Designing an antibody Fv against ClpS

The target is ClpS, the adapter protein of the ATP-dependent Clp protease, from Clostridium acetobutylicum. Its binding site spans an acidic helix, the helices beside it, and neighbouring loops that carry tyrosines.

Target sequence: MSLKTSFDENIKQKHKIEKPKMYKVILHNDDYTTMEFVIEILINVFNKVPANAVKITFDVHKNGIGIAGVYPYDIAATKINEVKKLAYKNGYPLKLTMGEV

Starting Fv: VH: EVQLLESGGGLVQPGGSLRLSCAASGFTFSSHTMSWVRQAPGKGLEWVSSILSIEDLTYYADSVKGRFTISRDNSKNTLYLQMNSLRAEDTAVYYCARLPSVKILREYEEDVWGQGTTVTVSS VL: QAVLTQPASLSASPGASASLTCTLRSGISVRKVNIYWYQQKPGSPPQYLLRYLSNDEKQQGSGVPSRFSGSKDASANAGILLISGLQSEDEADYYCMIAFKQKYVFGGGTKLTVL

A model of the two together, with the target as the first chain:
Amino acid sequence: MSLKTSFDENIKQKHKIEKPKMYKVILHNDDYTTMEFVIEILINVFNKVPANAVKITFDVHKNGIGIAGVYPYDIAATKINEVKKLAYKNGYPLKLTMGEV
Amino acid sequence: EVQLLESGGGLVQPGGSLRLSCAASGFTFSSHTMSWVRQAPGKGLEWVSSILSIEDLTYYADSVKGRFTISRDNSKNTLYLQMNSLRAEDTAVYYCARLPSVKILREYEEDVWGQGTTVTVSS
Amino acid sequence: QAVLTQPASLSASPGASASLTCTLRSGISVRKVNIYWYQQKPGSPPQYLLRYLSNDEKQQGSGVPSRFSGSKDASANAGILLISGLQSEDEADYYCMIAFKQKYVFGGGTKLTVL
């Protein structure tokens, strides 16, 4: 077994053993927040490509909720807090929650 | 200087068509939501349609949905309104406008309005 | 029921104050919307005056005198445009506007006369 192969196996084993609990970030529909703002946060905070951001935004409008992404707890909480600040600054009552997957 | 200049208005019979244009300058047109707002003679303002900068998403007032089509050509800094199946109630001054939109990467920019172009729908 | 309701006209004396109201339809909370205000003089396009969400989140249009200010009356579910120290040049039509359900909605406008 080569040193490189042993190192790669240790990295893979560590990541398998320490899979963090993952949380979906949930966007909730309201009549006040514009689709443009939701698209903007999906692109800029959740790193979605524009076509996917539009699709998620339509899901929120159509189904009442949409999934902005899936992250470990601390990352999900940080992104939710970042969006809350942006929404407040711009006068939107956009609601975000997280749920364990 | 930020400027919007509408053109393409005129007299048309009911059921006819017109295409309005709005030439934009002084700002990055491709990064802004653009809108049409109309005002019938002696009446108030009525929002007609908007087109987003992202994926060219469009929205319409119920009164024009299915008859009007908003579009843009970012290479020409030009906004369009294709008006089909025109009715007497569509008679108005049509304004091109940059209405409020939220940009999380830039500071808020105030609204900008053109001088308007007149559409008259009459037999 | 109209989404936004403005009185058709209002008169006030030079030097006085005018308080222009923009009442939202029941079911739409004034607390949750930016209220945009526009001035329009005869033969001219509308001109942006200001935006008001809250005292912490508001914006004055470029070149708009500080005697123009926005507020809200939550008990009346209304946005308010206050014009203090009225001048003859303030005689104009005034419109409020909100974004709601992916549409922009204008009020019917108030004609302000300065006598």

Every complex described here is a computed model, and every outcome is a prediction rather than a measurement. Binder residues are marked VH or VL and numbered sequentially along each chain, not by an antibody scheme.

At the start, VH Thr33 and VH Lys103 make polar contacts with the acidic helix, which carries target Glu36 and Glu40, while VH Ile54 and VH Ile104 lie against its hydrophobic residues. VL gathers around target Tyr32 and also reaches target Lys89 to Gly91.

1. Does VL A99Y affect how the binder binds the target? It seems to: predicted binding weakens greatly. VL Ala99, in CDR-L3, only grazes target Tyr32 and Thr34, and with tyrosine there the complex cannot be modelled reliably. A large ring probably does not fit where the methyl group sits, although the uncertain structure cannot confirm this. The starting design stays.

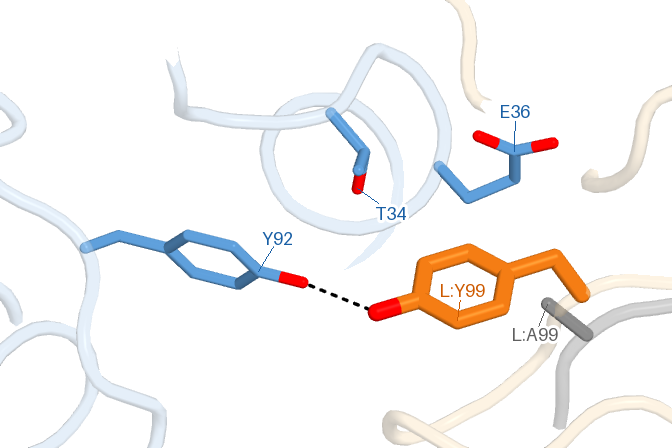
VL A99Y near target Thr34, Glu36 and Tyr92, with the old binder laid onto the new pose, the old side chain gray, the new one orange and target residues blue. Each close-up shows one of several predicted models, with close polar atoms joined by dashes; some don't hold up in repeat predictions, and the text doesn't count them.

2. How does VH S53Y + VL Q102D rate as a change to binding? Beneficial, by prediction. In CDR-H2, VH Ser53 has no lasting contact, whereas the longer tyrosine hydrogen-bonds to target Glu40. In CDR-L3, VL Asp102 lies against target Thr34 and Met35 as the glutamine does, keeping the hydrogen bond to the Met35 backbone but losing that to the Thr33 backbone. Either mutation could supply the gain, and both are carried forward.

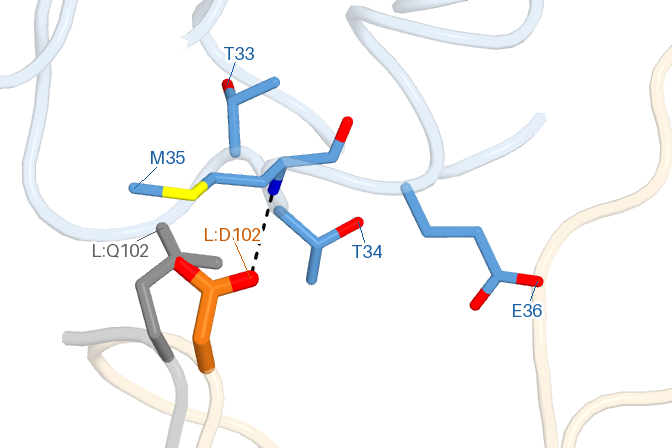
VL Q102D beside target Thr33, Thr34, Met35 and Glu36.

3. Would swapping the best design so far for the VL S29V variant improve binding? No, it is predicted to be a lateral change. This CDR-L1 residue hydrogen-bonds to target Tyr32 through its own backbone, and valine does the same, which may be why the side chain matters little. The mutation is not kept.

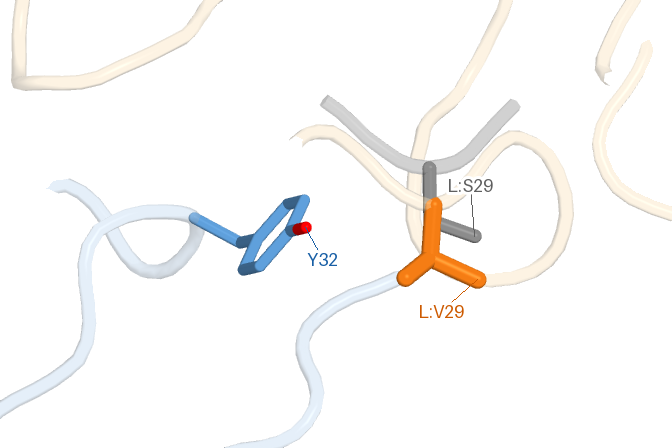
VL S29V beside target Tyr32.

4. Would the VH S101T variant bind more weakly than the best design so far, or more strongly? Probably neither; the predictions are roughly equal. Serine and threonine alike only brush target Glu36 from this CDR-H3 position, so the added methyl group seems to find nothing useful to touch. VH Ser101 stays.

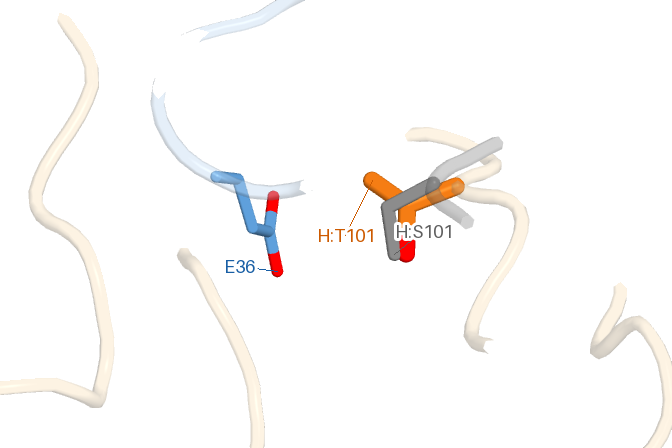
VH S101T near target Glu36.

5. Is VH I54V likely to hurt the interaction? No, it is expected to stay about the same. In CDR-H2, VH Ile54 rests on target Ile39, Glu40 and Ile43. Valine keeps the contacts with the isoleucines and exchanges target Glu40 for Pro50, suggesting that either branched hydrophobic residue can cover this patch. The mutation is not kept.

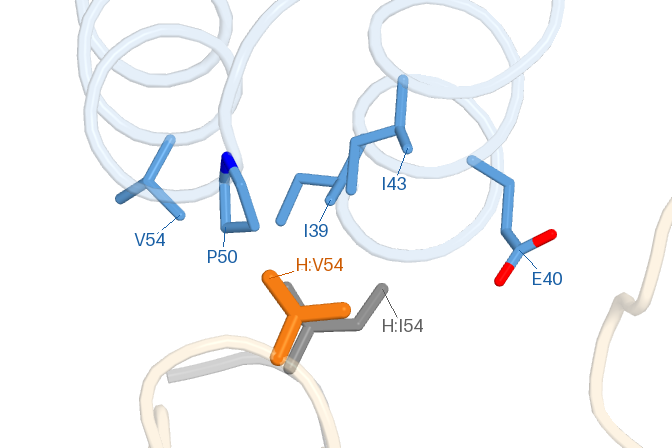
VH I54V among target Ile39, Glu40, Ile43, Pro50 and Val54.

6. Does the VH T33W + VH L105T variant hold onto the target as well as before? No, it is predicted to hold on less well. In CDR-H1, VH Thr33 hydrogen-bonds to target Glu36, while tryptophan merely leans against it, and nearby CDR-H2 contacts rearrange. In CDR-H3, VH Thr105 touches target Asn44 as the leucine does. Covering a carboxylate while removing its polar partner is a plausible cost, but the mutations are not tested separately. Both are dropped.

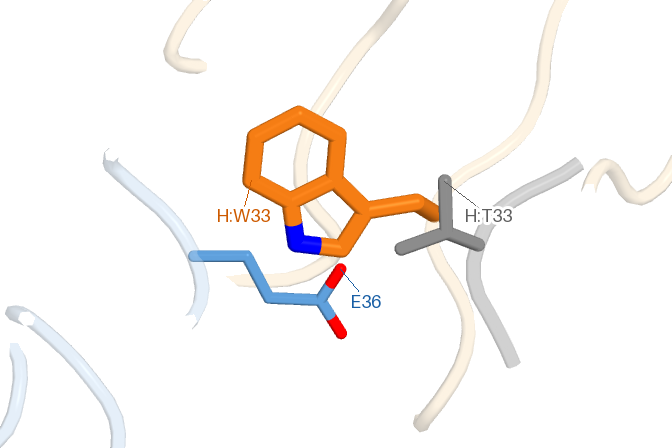
VH T33W beside target Glu36.

7. Does VL D102Q affect binding? It seems to: predicted binding weakens. This reversal isolates part of design 2 and shows that the aspartate contributes. Glutamine regains the hydrogen bond to the target Thr33 backbone, so the contacts at this position do not explain the loss. One possibility is that a negative charge suits the start of the helix at target Met35, where backbone NH groups are exposed. VL Asp102 stays.

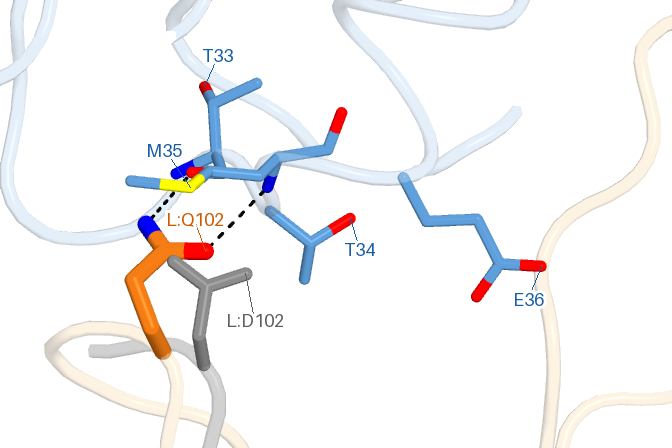
VL D102Q beside target Thr33, Thr34, Met35 and Glu36.

8. How does VH L105Q + VL F100V rate as a change to binding? Most likely neutral, the prediction says. VH Gln105 adds a hydrogen bond to the existing contact with target Asn44. In CDR-L3, VL Phe100 lies against target Asp31 and Tyr32, which the smaller valine hardly reaches. A gain may offset a loss, or neither may matter much. Neither mutation is kept.

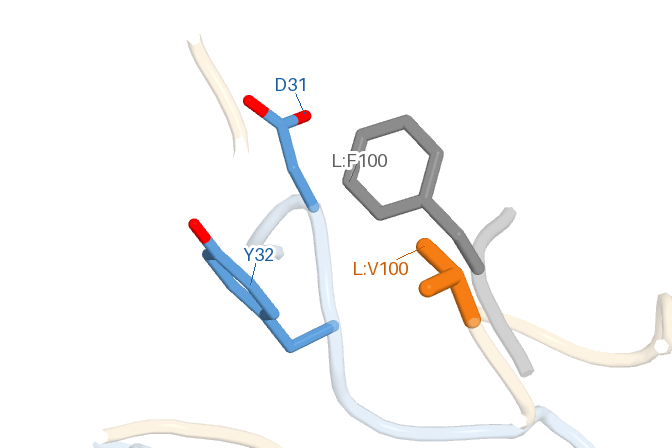
VL F100V near target Asp31 and Tyr32.

9. Would moving to the VH Y53R variant improve on the best design so far? No, the computed result is a sideways step. Arginine replaces the tyrosine's hydrogen bond to target Glu40 with a salt bridge. Charge pairing may add little here because both charged groups must give up favourable contact with water. VH Tyr53 stays.

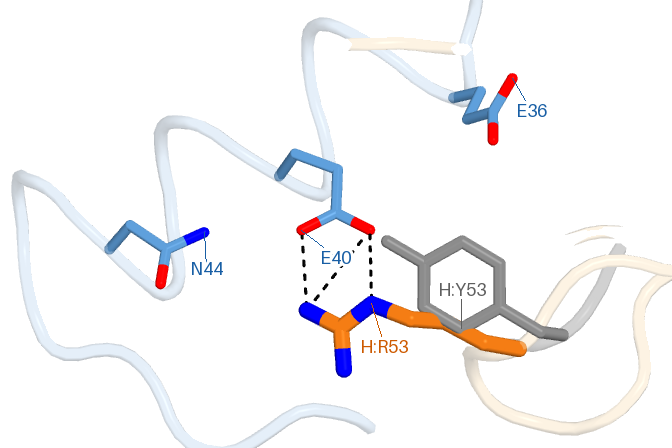
VH Y53R with target Glu36, Glu40 and Asn44.

10. Would the VL G27F + VL F100Y variant bind more weakly or more strongly? Probably neither; modelled binding is about equal. In CDR-L1, VL Phe27 only skims target Tyr32, as the glycine does. VL Tyr100 keeps the ring contacts with target Asp31 and Tyr32 and adds a hydrogen bond to Asp31, while VL Asn34 loses its bond to the target Asn90 backbone. These changes may cancel, and the pair is not kept.

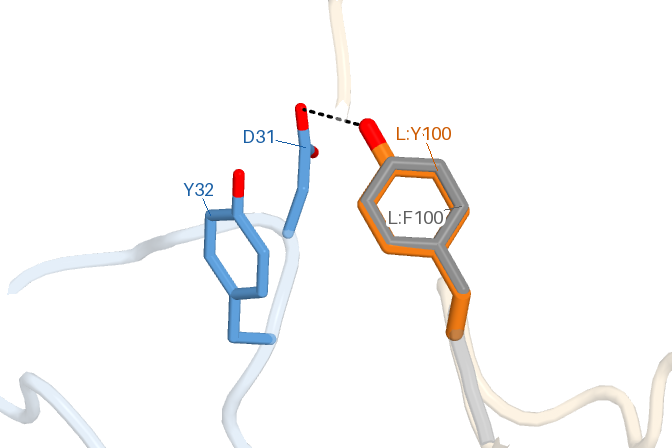
VL F100Y beside target Asp31 and Tyr32.

11. Is VH E55M + VL F100Y likely to hurt the interaction? No, it is predicted to help slightly. In CDR-H2, VH Glu55 sits against target Pro50 and Val54, and methionine covers these along with Ala51. An uncharged, flexible side chain plausibly suits that nonpolar patch better than a carboxylate. VL Tyr100 makes the same contacts as phenylalanine, here without the hydrogen bond. Neither mutation is tested alone, and both are carried forward.

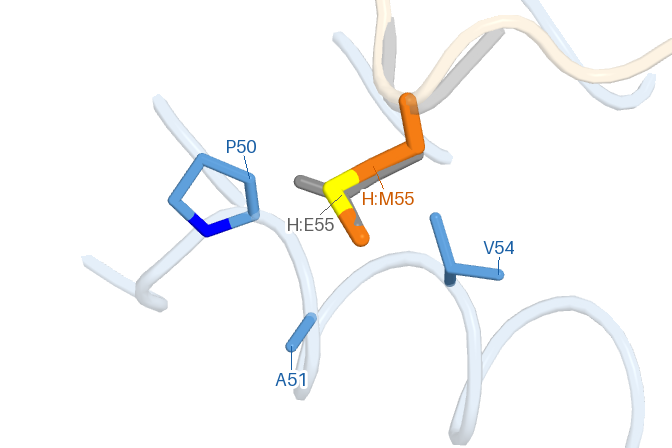
VH E55M against target Pro50, Ala51 and Val54.

12. Does the VL E57V variant hold onto the target as well as before? Yes, and by prediction even better. In CDR-L2, VL Glu57 touches target Lys89 without forming a salt bridge. Valine instead rests on target Tyr88, and neighbouring VL Asp56 gains a hydrogen bond to that tyrosine. The benefit may come from engaging the tyrosine, from removing a poorly paired negative charge, or from both. VL Val57 is carried forward.

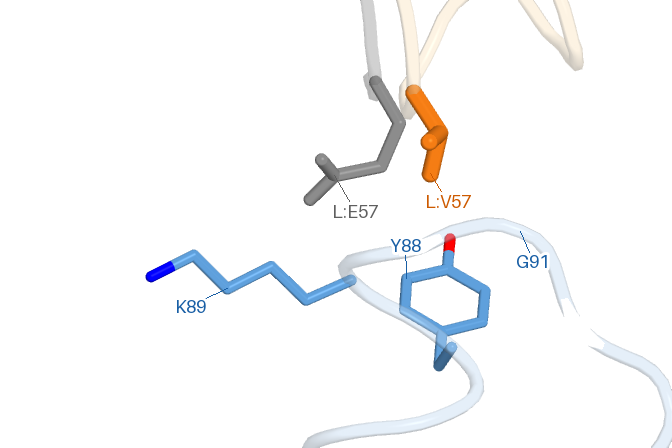
VL E57V near target Tyr88, Lys89 and Gly91.

13. Does VL V57R affect binding? It does not appear to in the prediction. Arginine still lies against target Tyr88 and adds a hydrogen bond to its backbone. Since such different side chains fare alike, reaching target Tyr88 or avoiding glutamate seems more important than being small and hydrophobic. VL Val57 stays.

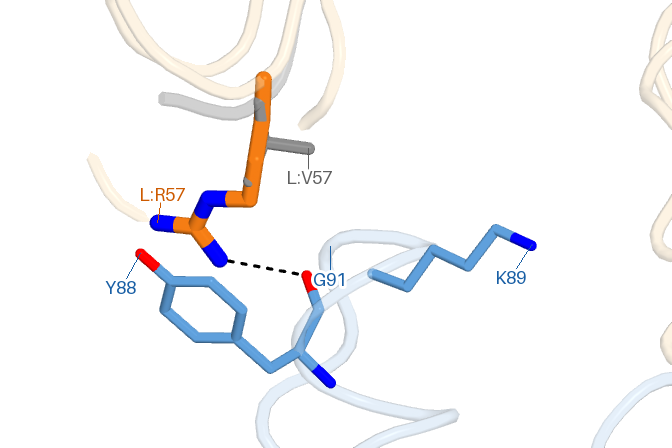
VL V57R near target Tyr88, Lys89 and Gly91.

14. How does VH L52K + VL K32Y rate as a change to binding? Harmful, by prediction. In CDR-H2, VH Lys52 adds a salt bridge to the leucine's contact with target Glu36. In CDR-L1, VL Tyr32 keeps the lysine's contact with target Tyr32 and also reaches target Pro93. However, VH Met55 loses target Pro50 and Ala51, and VH Ile54 loses target Glu40. Disturbed CDR-H2 packing may outweigh the new contacts, though neither mutation can be blamed alone. Both are dropped.

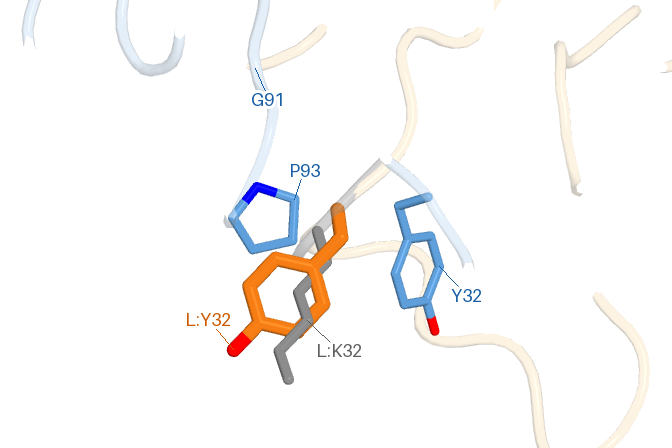
VL K32Y with target Tyr32, Gly91 and Pro93.

15. Would swapping the best design so far for the VL L53Y variant improve binding? Yes, an improvement is predicted. In CDR-L2, VL Leu53 touches only target Gly91, whereas tyrosine spans Gly91 and Tyr88. VL Ser54 takes over from VL Asp56 in hydrogen-bonding to target Tyr88, VL Asn34 gains a bond to the target Gly91 backbone, and VL Val57 reaches target Lys89. A broad, flat ring probably fits well over the backbone that glycine leaves exposed. The mutation is carried forward.

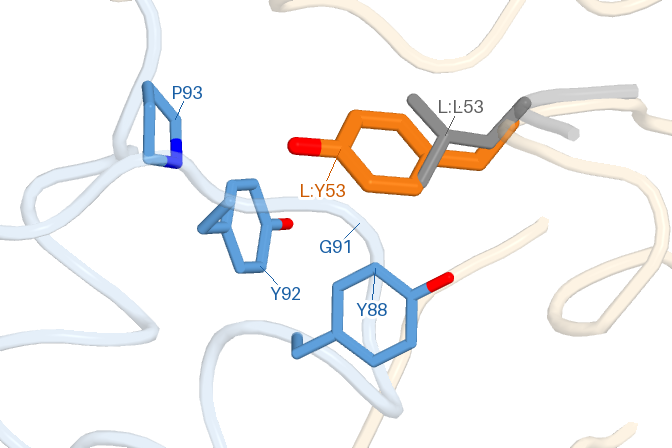
VL L53Y with target Tyr88, Gly91, Tyr92 and Pro93.

16. Would the VL N34P variant bind more weakly or more strongly? Probably neither; computed binding is roughly equal. In CDR-L1, VL Asn34 hydrogen-bonds to the backbone of target Asn90 and Gly91. Proline cannot donate such bonds, but it nestles against target Gly91 while VL Arg51 picks up a bond to the target Asn90 backbone, which may compensate. VL Asn34 stays.

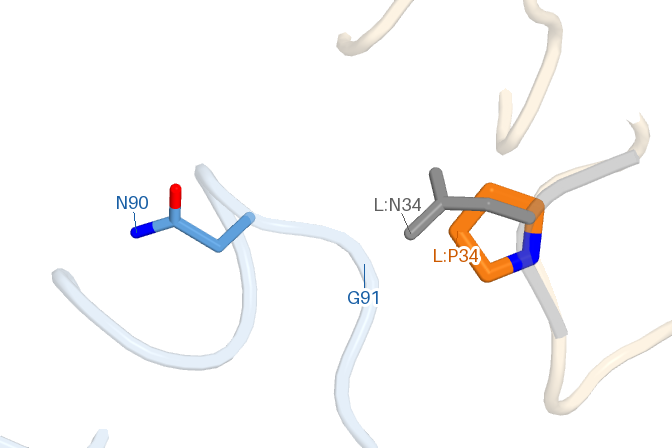
VL N34P beside target Asn90 and Gly91.

17. Is VH I104V + VH L105Y likely to hurt the interaction? No, it is expected to stay about the same. In CDR-H3, VH Val104 keeps the isoleucine's contacts with target Glu40, Ile41 and Leu86, loses Phe37, gains Asn44, and hydrogen-bonds through its own backbone to Glu40. VH Tyr105 extends beyond target Asn44 to Leu86 and Glu82, with a hydrogen bond to the latter. The contacts do not explain why this wider footprint brings no gain. Neither mutation is kept.

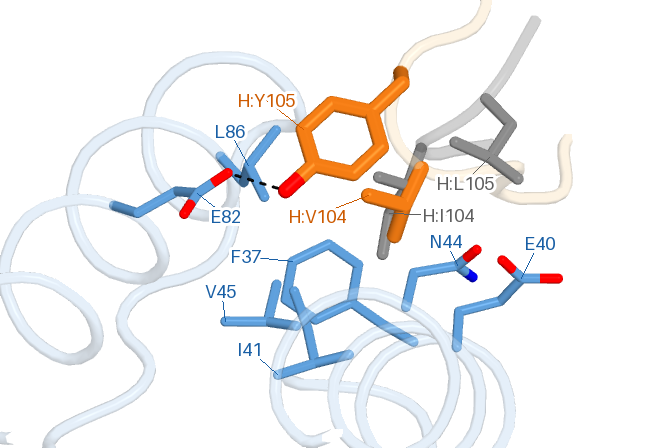
VH I104V + VH L105Y among target Phe37, Glu40, Ile41, Asn44, Glu82 and Leu86.

18. Does the VH K103R variant hold onto the target as well as before? Yes, just as well in the prediction. Although VH Lys103 in CDR-H3 forms salt bridges in the starting design, in the best design so far it only brushes target Glu40 and Asn90. Arginine keeps the charge and likewise just grazes target Glu40, so there is probably little to gain or lose. VH Lys103 stays.

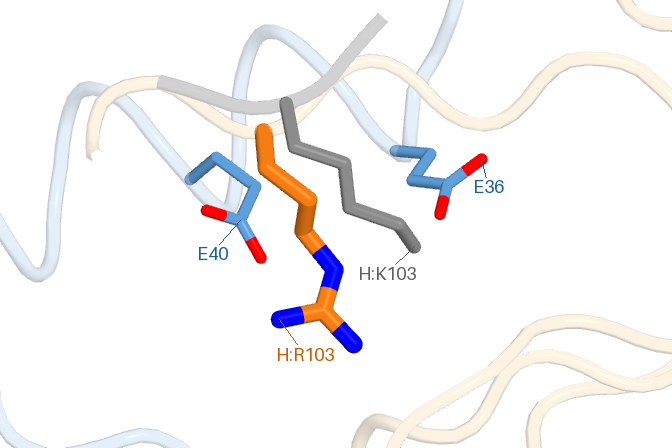
VH K103R near target Glu36 and Glu40.

The best design overall is design 15, which carries S53Y + E55M in VH and L53Y + E57V + F100Y + Q102D in VL. It is predicted to bind far better than the starting Fv, and its interface is modelled with confidence.

Final Fv: VH: EVQLLESGGGLVQPGGSLRLSCAASGFTFSSHTMSWVRQAPGKGLEWVSSILYIMDLTYYADSVKGRFTISRDNSKNTLYLQMNSLRAEDTAVYYCARLPSVKILREYEEDVWGQGTTVTVSS VL: QAVLTQPASLSASPGASASLTCTLRSGISVRKVNIYWYQQKPGSPPQYLLRYYSNDVKQQGSGVPSRFSGSKDASANAGILLISGLQSEDEADYYCMIAYKDKYVFGGGTKLTVL

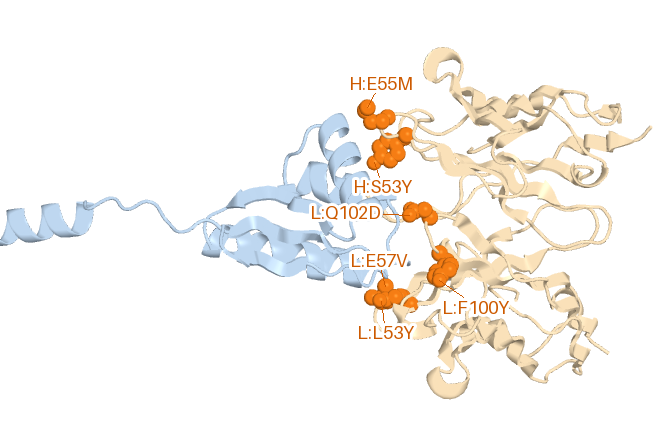
The whole final complex, with the target pale blue, the binder pale orange and side chains that differ from the start as orange spheres.

The predictions favor a binder that covers the acidic helix and grips the surfaces on either side. The clearest preferences, each backed by a single mutation, lie in VL: tyrosine at 53 over target Tyr88 and Gly91, valine or arginine rather than glutamate at 57 beside target Tyr88, and aspartate rather than glutamine at 102, where the helix begins at target Met35. CDR-L1 and VL Tyr100 surround target Tyr32, though a ring at VL 100 is not shown to be essential.

In VH, the favored design gives target Glu36 a small hydrogen-bonding partner at 33, and target Glu40 a longer one at 53, where tyrosine and arginine serve equally. Branched hydrophobic residues at VH 54 and 104 cover the nonpolar flanks of the helix, and methionine at VH 55 covers target Pro50, Ala51 and Val54. The advantages of VH Thr33, Tyr53 and Met55 are less certain, because they appear only in paired mutations.

The predictions argue most strongly against a bulky residue such as tyrosine at VL 99, and also against VH T33W + VH L105T and VH L52K + VL K32Y, both of which alter the binder next to target Glu36. An added hydrogen bond or salt bridge often leaves predicted binding no better, so each should be weighed against what the rest of the interface loses.